Engineer: A lone phenylalanine sits among the strands of this site, on a threonine/serine exporter family protein from Enterocloster aldenensis.

The target is: MEVSRYLDLFVDIGQAMLEAGAGIHRVEDTIYRLCGAYGLGRADIFAIRSLILVTIREDTGKSYTDSRRIYGIGTNMARLEELNALSRYICRERPEAAEIDSEKGRMRGEEDEGKI

The starting minibinder, of 80 residues, is: ESEEEEINRKALRIIAEMFAQFDEEEEEISEEELEKIVEELEDELHKFIKDPGEPKSIVKFAKALFKKVMEDIFIKNNSH

Computed backbone of the complex, before any changes:
């Protein structure tokens, strides 16, 4: 299992939630639960309005750290509901990384098409 | 090795920039001053991680730093 790949995907979900207006504690809980569902190790999360910082420590002592700068926070209830549902699905079904990546890309594609 | 250090430095820089924004009455921090702060934070992080006991991380360092700074700012603002 590629810990760094799953960590990256889960932090992406947390970032999207924060940008959609989720509370800080909800974002931290979501990342924590996603990491726990996949047995990635002990996740420790620090989130504020401008930064998400996560460290995973495996039993072997190996650690993985990821960070995201947050530029803007909006309010998008529909997107937040989609992200909450996605996170619950991932925790329950534990799909392969490729499926998670596809869902993330689909959501970003729909939002990023706003250049017109 | 240097990959983890790069991630840590990036996070510390974001934190330093955030603290500069809280002090809106001051002049914008220069790139040179910001780099000096980041280097000092990196040194403090290394001391923090090397401390004996349970393994520590940049996340725990950031939480402790943020809590102390925010408590100091919050107390000052509530005095008014």
């Amino acid at each position: 299992m590629e810990v760094s790949r799953y960590l990256d995907l889960f932090v992406d979900i947390g970032q999207a939630m924060l940008e959609a207006g989720a509370g800080i504690h909800r974002v931290e809980d979501t990342i924590y639960r996603l990491c726990g569902a996949y047995g990635l190790g002990r996740a420790d999360i620090f989130a504020i309005r401008s930064l998400i910082l996560v460290t995973i420590r495996e039993d072997t002592g190996k650690s993985y750290t990821d960070s995201r700068r947050i530029y803007g926070i909006g309010t998008n209830m529909a997107r937040l509901e989609e992200l909450n549902a996605l996170s619950r699905y991932i925790c329950r079904e534990r799909p392969e990384a490729a499926e998670i990546d596809s869902e993330k890309g689909r959501m970003r594609g729909e939002e990023d098409e706003g250049k017109i | 090795e240097s990959e983890e250090e790069e991630i840590n430095r990036k996070a510390l820089r974001i934190i330093a920039e955030m603290f500069a924004q809280f002090d809106e009455e001051e002049e914008e921090i220069s790139e040179e001053e910001l780099e000096k702060i980041v280097e000092e934070l990196e040194d403090e992080l290394h001391k923090f991680i090397k401390d004996p006991g349970e393994p520590k991380s940049i996340v725990k360092f950031a939480k402790a730093l943020f809590k102390k700074v925010m408590e100091d700012i919050f107390i000052k603002n509530n005095s008014h």

Analyst: Every structure and binding verdict here comes from prediction, not measurement. The binder's first helix lies against target L51, T65 and R69, while its third covers that phenylalanine, F46, and its neighbours.

Engineer: Binder E17 forms a salt bridge with target R69, and loop residue S57 grazes target D44 and T55. Does E17→D with S57→N favour binding or disfavour it?

Analyst: Disfavours it, by prediction, so the start remains the working design. The mutant has no reliable placement. The shorter aspartate may struggle to reach the arginine, but either edit could be responsible.

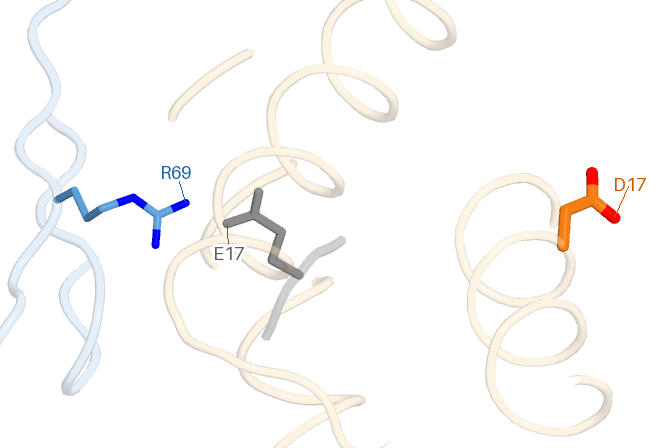
E17→D laid onto the earlier pose beside target R69, with the old side chain gray, the new one orange and target residues blue. Each close-up shows one of several predicted models, with close polar atoms joined by dashes; the discussion ignores those that don't recur across predictions.

Engineer: Binder Q21 has no stable contact, and F66 rests on target F46 and I48. Would you expect Q21→E with F66→Y to loosen the hold?

Analyst: No, the predicted hold tightens, and both edits are kept. Y66 retains those partners, while E21 gives target R69 another salt bridge, a plausible source of the gain. Binder I14 and M18 also pick up contacts.

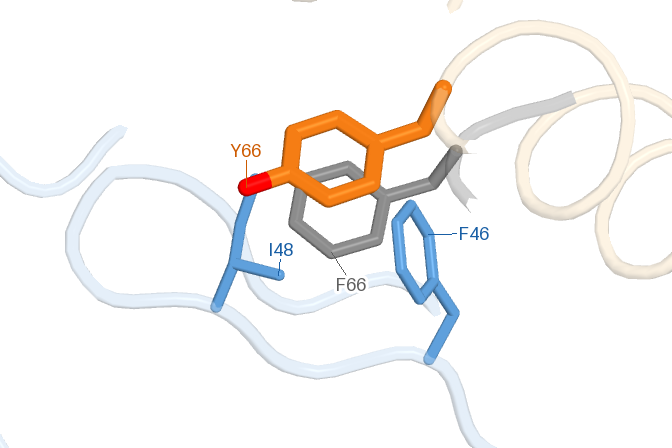
F66→Y beside target F46 and I48.

Engineer: In the third helix, V59 nestles among target D44, I45, L53, V54 and T55. Binder K63 pairs with target D44, hydrogen-bonds to the I45 backbone and touches F46. Imagine only V59→S and K63→N. How would affinity compare?

Analyst: Predicted affinity is far lower, with no dependable pose. Serine probably forfeits nonpolar packing and asparagine the charge pairing, though their shares are unknown.

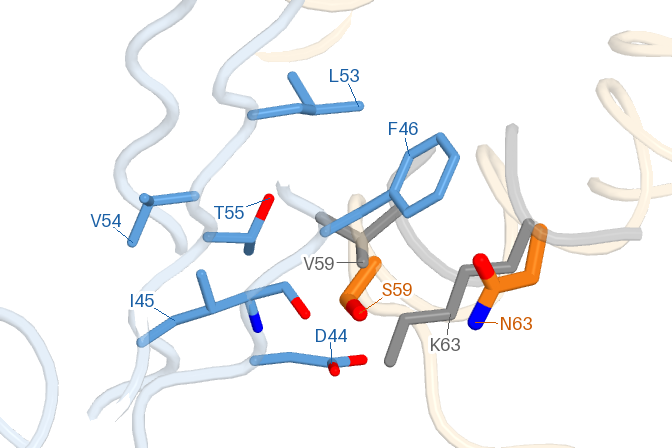
V59→S and K63→N laid onto the earlier pose, with target D44, I45, F46, L53, V54 and T55.

Engineer: Binder K10 hydrogen-bonds to the backbone of target S67, and E21 pairs with target R69. Is K10→Y with E21→Q predicted to improve on the working design?

Analyst: No, it is a step backward, and its placement is uncertain. Neutral glutamine cannot keep the salt bridge, and tyrosine may not reproduce lysine's backbone bond.

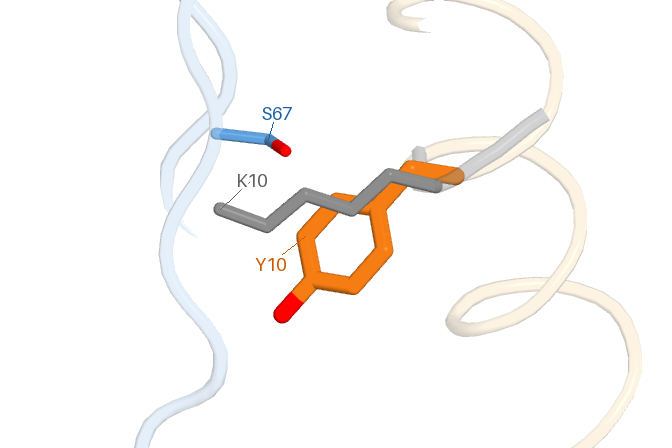
K10→Y beside target S67.

Engineer: Early in the first helix, I7 leans on target T65, while N8 has no lasting contact. Does the mutant with I7→K and N8→V bind less or more avidly?

Analyst: Far more avidly, as modelled, and it becomes the working design. K7 still meets target T65, which V8 only brushes. Binder E4 now lies against target S63 and Y64 and bonds to the T65 backbone, so the pair may help by settling this end of the helix against the strand.

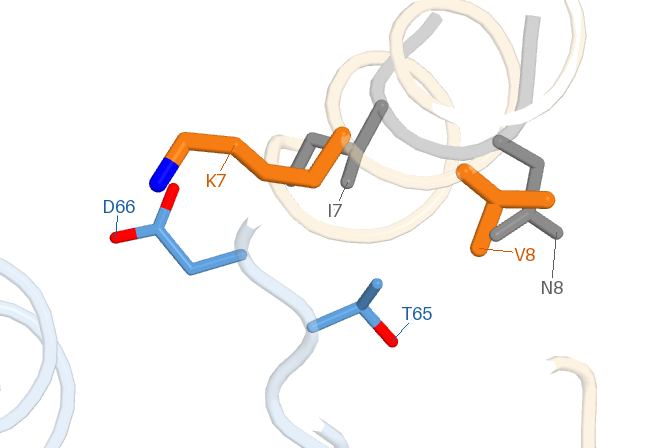
I7→K and N8→V beside target T65 and D66.

Engineer: In the first helix, M18 touches target I48, S50 and L51, while binder S57 skims target D44. Does M18→I with S57→N favour binding or disfavour it?

Analyst: The prediction favours it, and both carry forward. I18 contacts target S50, L51 and R69. N57 hydrogen-bonds to target D44 and rests on T55, although binder K63 loses its salt bridge. Asparagine may anchor the loop, which casts suspicion on E17→D for the earlier setback, but no edit is isolated.

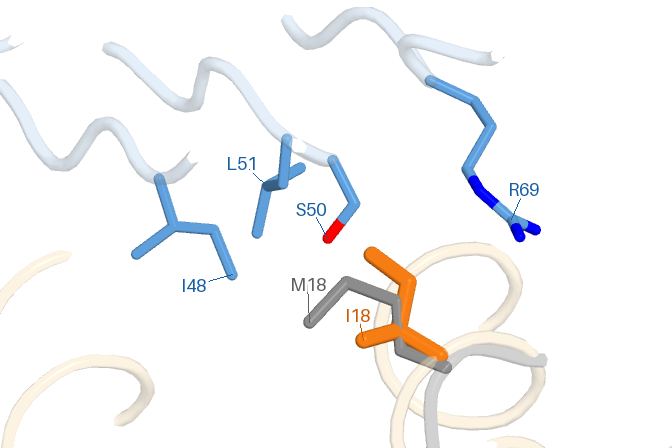
M18→I among target I48, S50, L51 and R69.

Engineer: Binder loop residue E27 has no regular partner, and I58, in the third helix, grazes target L53, T55 and T65. Would E27→G with I58→V loosen the hold?

Analyst: Yes, the modelled hold loosens. V58 settles against target L53, but binder N57 loses target T55. The smaller side chain may shift the neighbouring loop, or glycine may make its own loop too flexible.

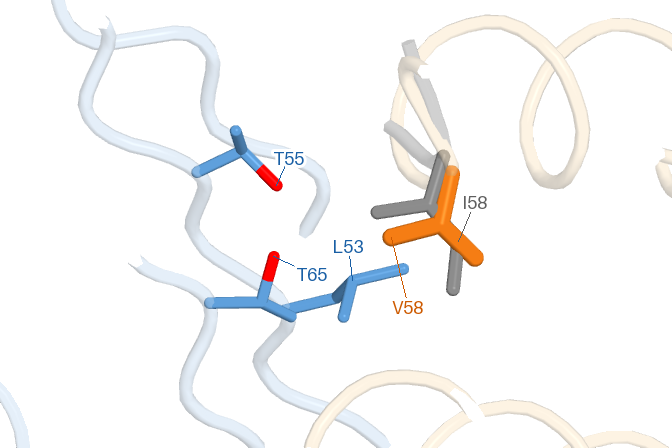
I58→V beside target L53, T55 and T65.

Engineer: Neither binder E44, in the second helix, nor loop residue P55 consistently touches the target. With just E44→G and P55→D, how would affinity compare?

Analyst: It is computed to be far lower. Neither replacement engages the target, so contacts don't explain it. Glycine may destabilise the helix, and losing proline may slacken the loop.

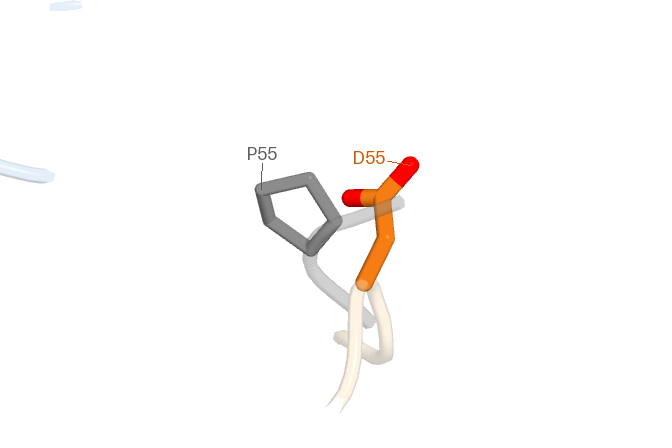
P55→D, with no target residue near enough to draw.

Engineer: Now pair P55→D with I58→V, changing that same proline and the isoleucine that skims target L53, T55 and T65. Is that a predicted improvement?

Analyst: No, a large step backward. D55 gains a salt bridge to target R57 and V58 keeps the light contacts, but binder N57 again loses target T55. Both mutants carrying D55 fare badly, hinting that loop shape matters more than an added charge pair.

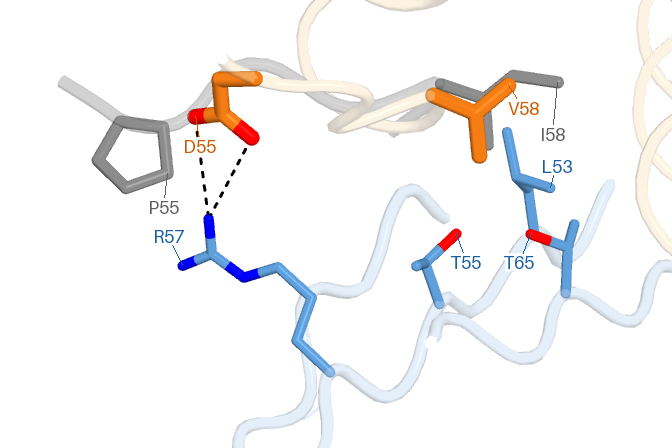
I58→V and P55→D with target L53, T55, R57 and T65.

Engineer: Binder I29 and S79 sit in loops without lasting target contacts. Do I29→V and S79→L make binding less or more avid?

Analyst: About equally avid, by prediction, so the working design stays. Neither new residue engages the target, which probably explains the tolerance.

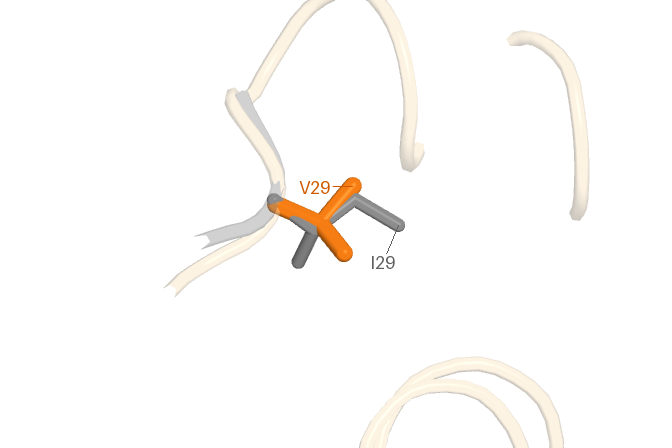
I29→V, with no target residue within drawing range.

Engineer: I15 in the first helix lightly touches target L51 and L53, and K60 in the third just reaches target D44. Does I15→D with K60→F favour binding or disfavour it?

Analyst: It strongly disfavours predicted binding, leaving no trustworthy pose. A carboxylate beside leucines is probably costly, and phenylalanine removes a positive charge near the target's aspartate.

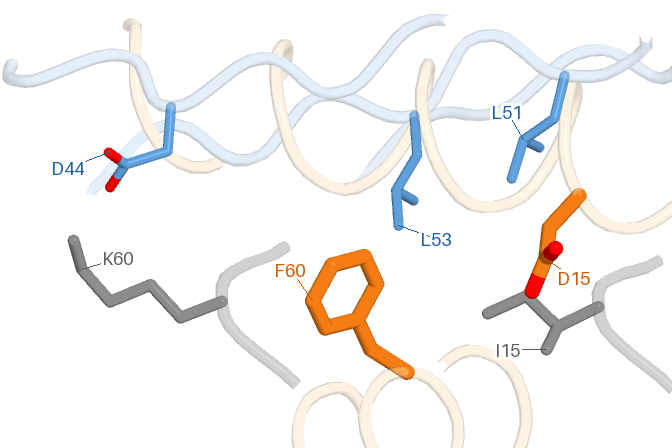
I15→D and K60→F laid onto the earlier pose, with target D44, L51 and L53.

Engineer: Binder K7 touches target T65 and now pairs with D66. A62, in the third helix, sits against target F46. Would you expect K7→F with A62→Y to loosen the hold?

Analyst: Yes, the predicted hold is far looser, and the binder cannot be placed with confidence. Phenylalanine gives up the salt bridge, and tyrosine may be too bulky where alanine meets the target's ring.

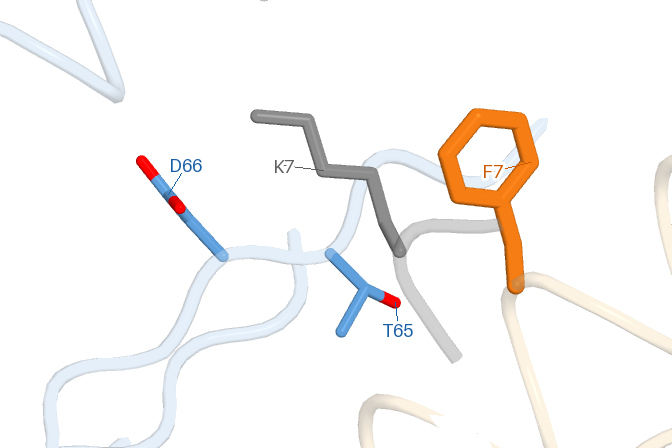
K7→F laid onto the earlier pose beside target T65 and D66.

Engineer: Binder E1 has no stable partner, while Y66 lies on target F46 and I48. Imagine only E1→Q and Y66→W. Where would affinity stand?

Analyst: Roughly unchanged in the prediction, and neither edit is kept. Q1 stays unengaged and W66 meets the same partners, so this patch seems to accept a larger ring without rewarding it.

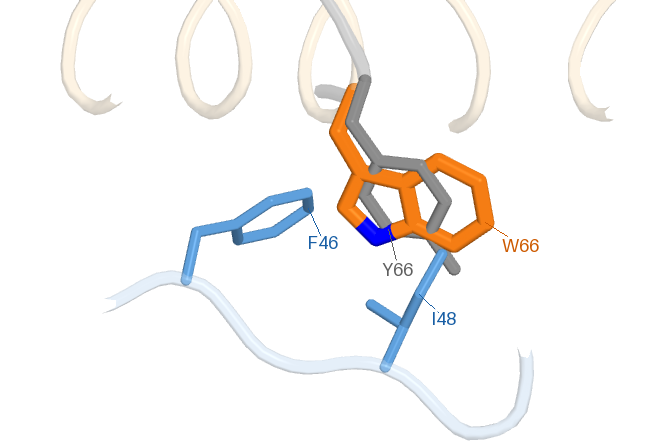
Y66→W beside target F46 and I48.

Engineer: Y66→F changes that same ring over target F46 and I48, and E3→D changes a first-helix residue with no firm contact. Is the pair predicted to be an improvement?

Analyst: No, roughly equal, so the working design stands. D3 finds no partner, while F66 keeps both contacts and adds target L51. Binder K60 also nears the like-charged target R42. The hydroxyl looks dispensable, suggesting that Q21→E mattered more in the earlier gain.

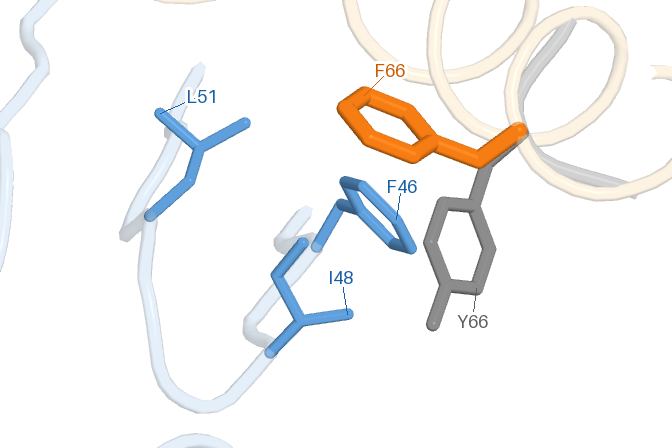
Y66→F with target F46, I48 and L51.

Engineer: Take E3→L at that unengaged position, with E21→I where the binder forms a salt bridge to target R69. Less avid or more?

Analyst: Far less avid, as modelled, with no reliable pose. Isoleucine cannot pair with arginine. Both mutants that remove E21 lose ground, which supports an acid here, though each carries another edit.

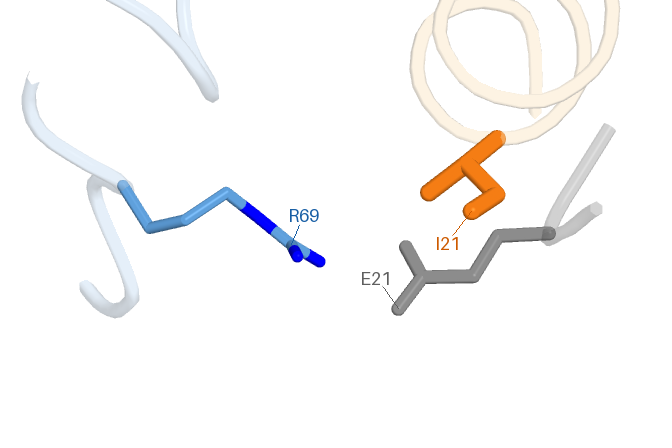
E21→I laid onto the earlier pose beside target R69.

Engineer: Binder E4 lies along target S63, Y64 and T65, hydrogen-bonding to both backbone and side chain of T65. Its neighbour E3 remains free. Does E3→P with E4→D favour binding or disfavour it?

Analyst: It heavily disfavours computed binding. D4 merely brushes target S63, and its hydrogen bonds are gone. Shorter reach may be the cause, or proline may reshape the start of the helix.

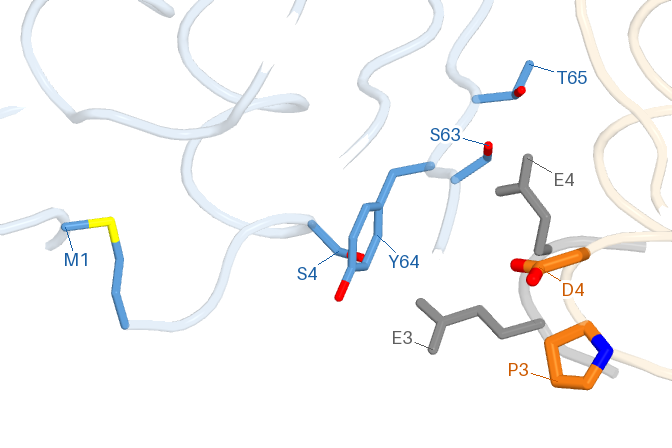
E4→D and E3→P with target M1, S4, S63, Y64 and T65.

Engineer: Suppose E4→D, at that same contact with target T65, comes with K10→Q. Binder K10 bonds to the target S67 backbone but lies near the positive R68. Would the hold loosen?

Analyst: Yes, it is predicted to loosen. Here D4 keeps both hydrogen bonds, though not its packing against target T65, and Q10 only grazes target S67. Aspartate can evidently reach, so proline may have deepened the previous loss. This one may reflect thinner packing or the missing lysine bond.

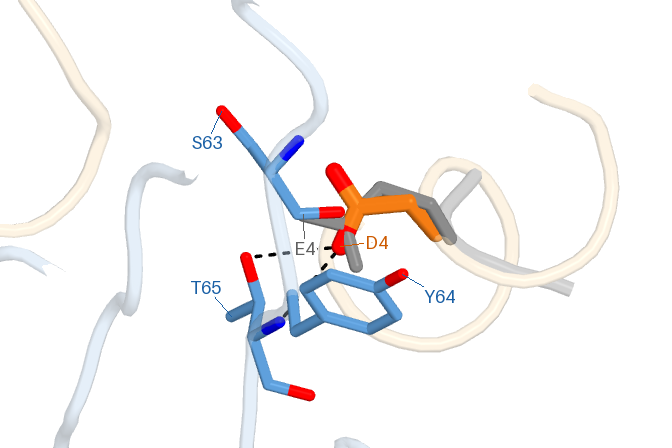
E4→D beside target S63, Y64 and T65.

Engineer: Binder K10 has that backbone bond, and N57 bonds to target D44 while touching T55. Is K10→I with N57→M a predicted improvement?

Analyst: No, a large step backward. Neither replacement holds a contact, and binder V59 loses target I45 and V54, even as binder G53, E54 and P55 engage target R57. Nonpolar side chains probably cannot replace the hydrogen bonds that position the helix and loop.

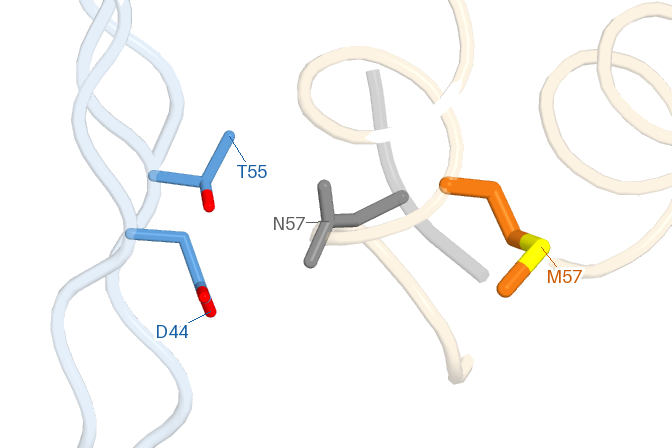
N57→M beside target D44 and T55.

Engineer: Which design comes out best overall?

Analyst: The one carrying I7→K, N8→V, M18→I, Q21→E, S57→N and F66→Y. It is predicted to bind far better than the start, with a confidently modelled interface.

Its sequence is: ESEEEEKVRKALRIIAEIFAEFDEEEEEISEEELEKIVEELEDELHKFIKDPGEPKNIVKFAKALYKKVMEDIFIKNNSH

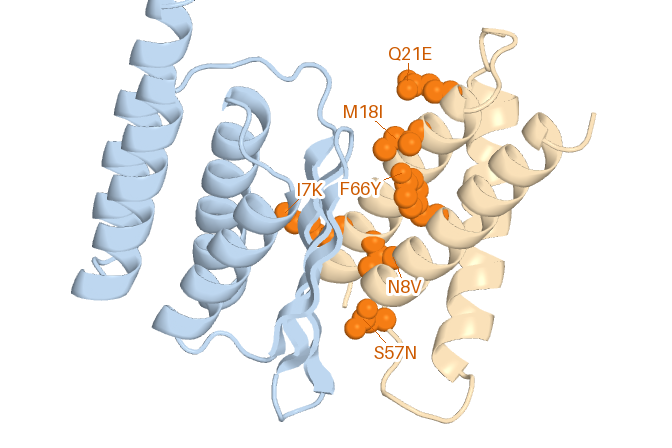
The whole final complex, with the target pale blue, the binder pale orange and side chains that differ from the start as orange spheres.

Engineer: So what does this target want from a binder?

Analyst: The edits come in pairs, so individual roles are inferred. Along the first helix, the predictions favour long polar side chains: E4 for target T65, K7 for target D66, K10 for the target S67 backbone, and E17 and E21 around target R69. Binder I14 and I18 add nonpolar packing beside that arginine.

Across the site, they favour binder N57 bonding to target D44, a nonpolar V59 against the strands, and a small A62 beside K63 over target F46. Binder position 66 covers target F46 and I48 about equally well with phenylalanine, tyrosine or tryptophan.

They argue against removing the polar anchors, putting an acid at binder position 15 or crowding position 62. Replacing binder P55, or adding glycine or proline to a helix, also looks risky even where the residue has no lasting contact with the target.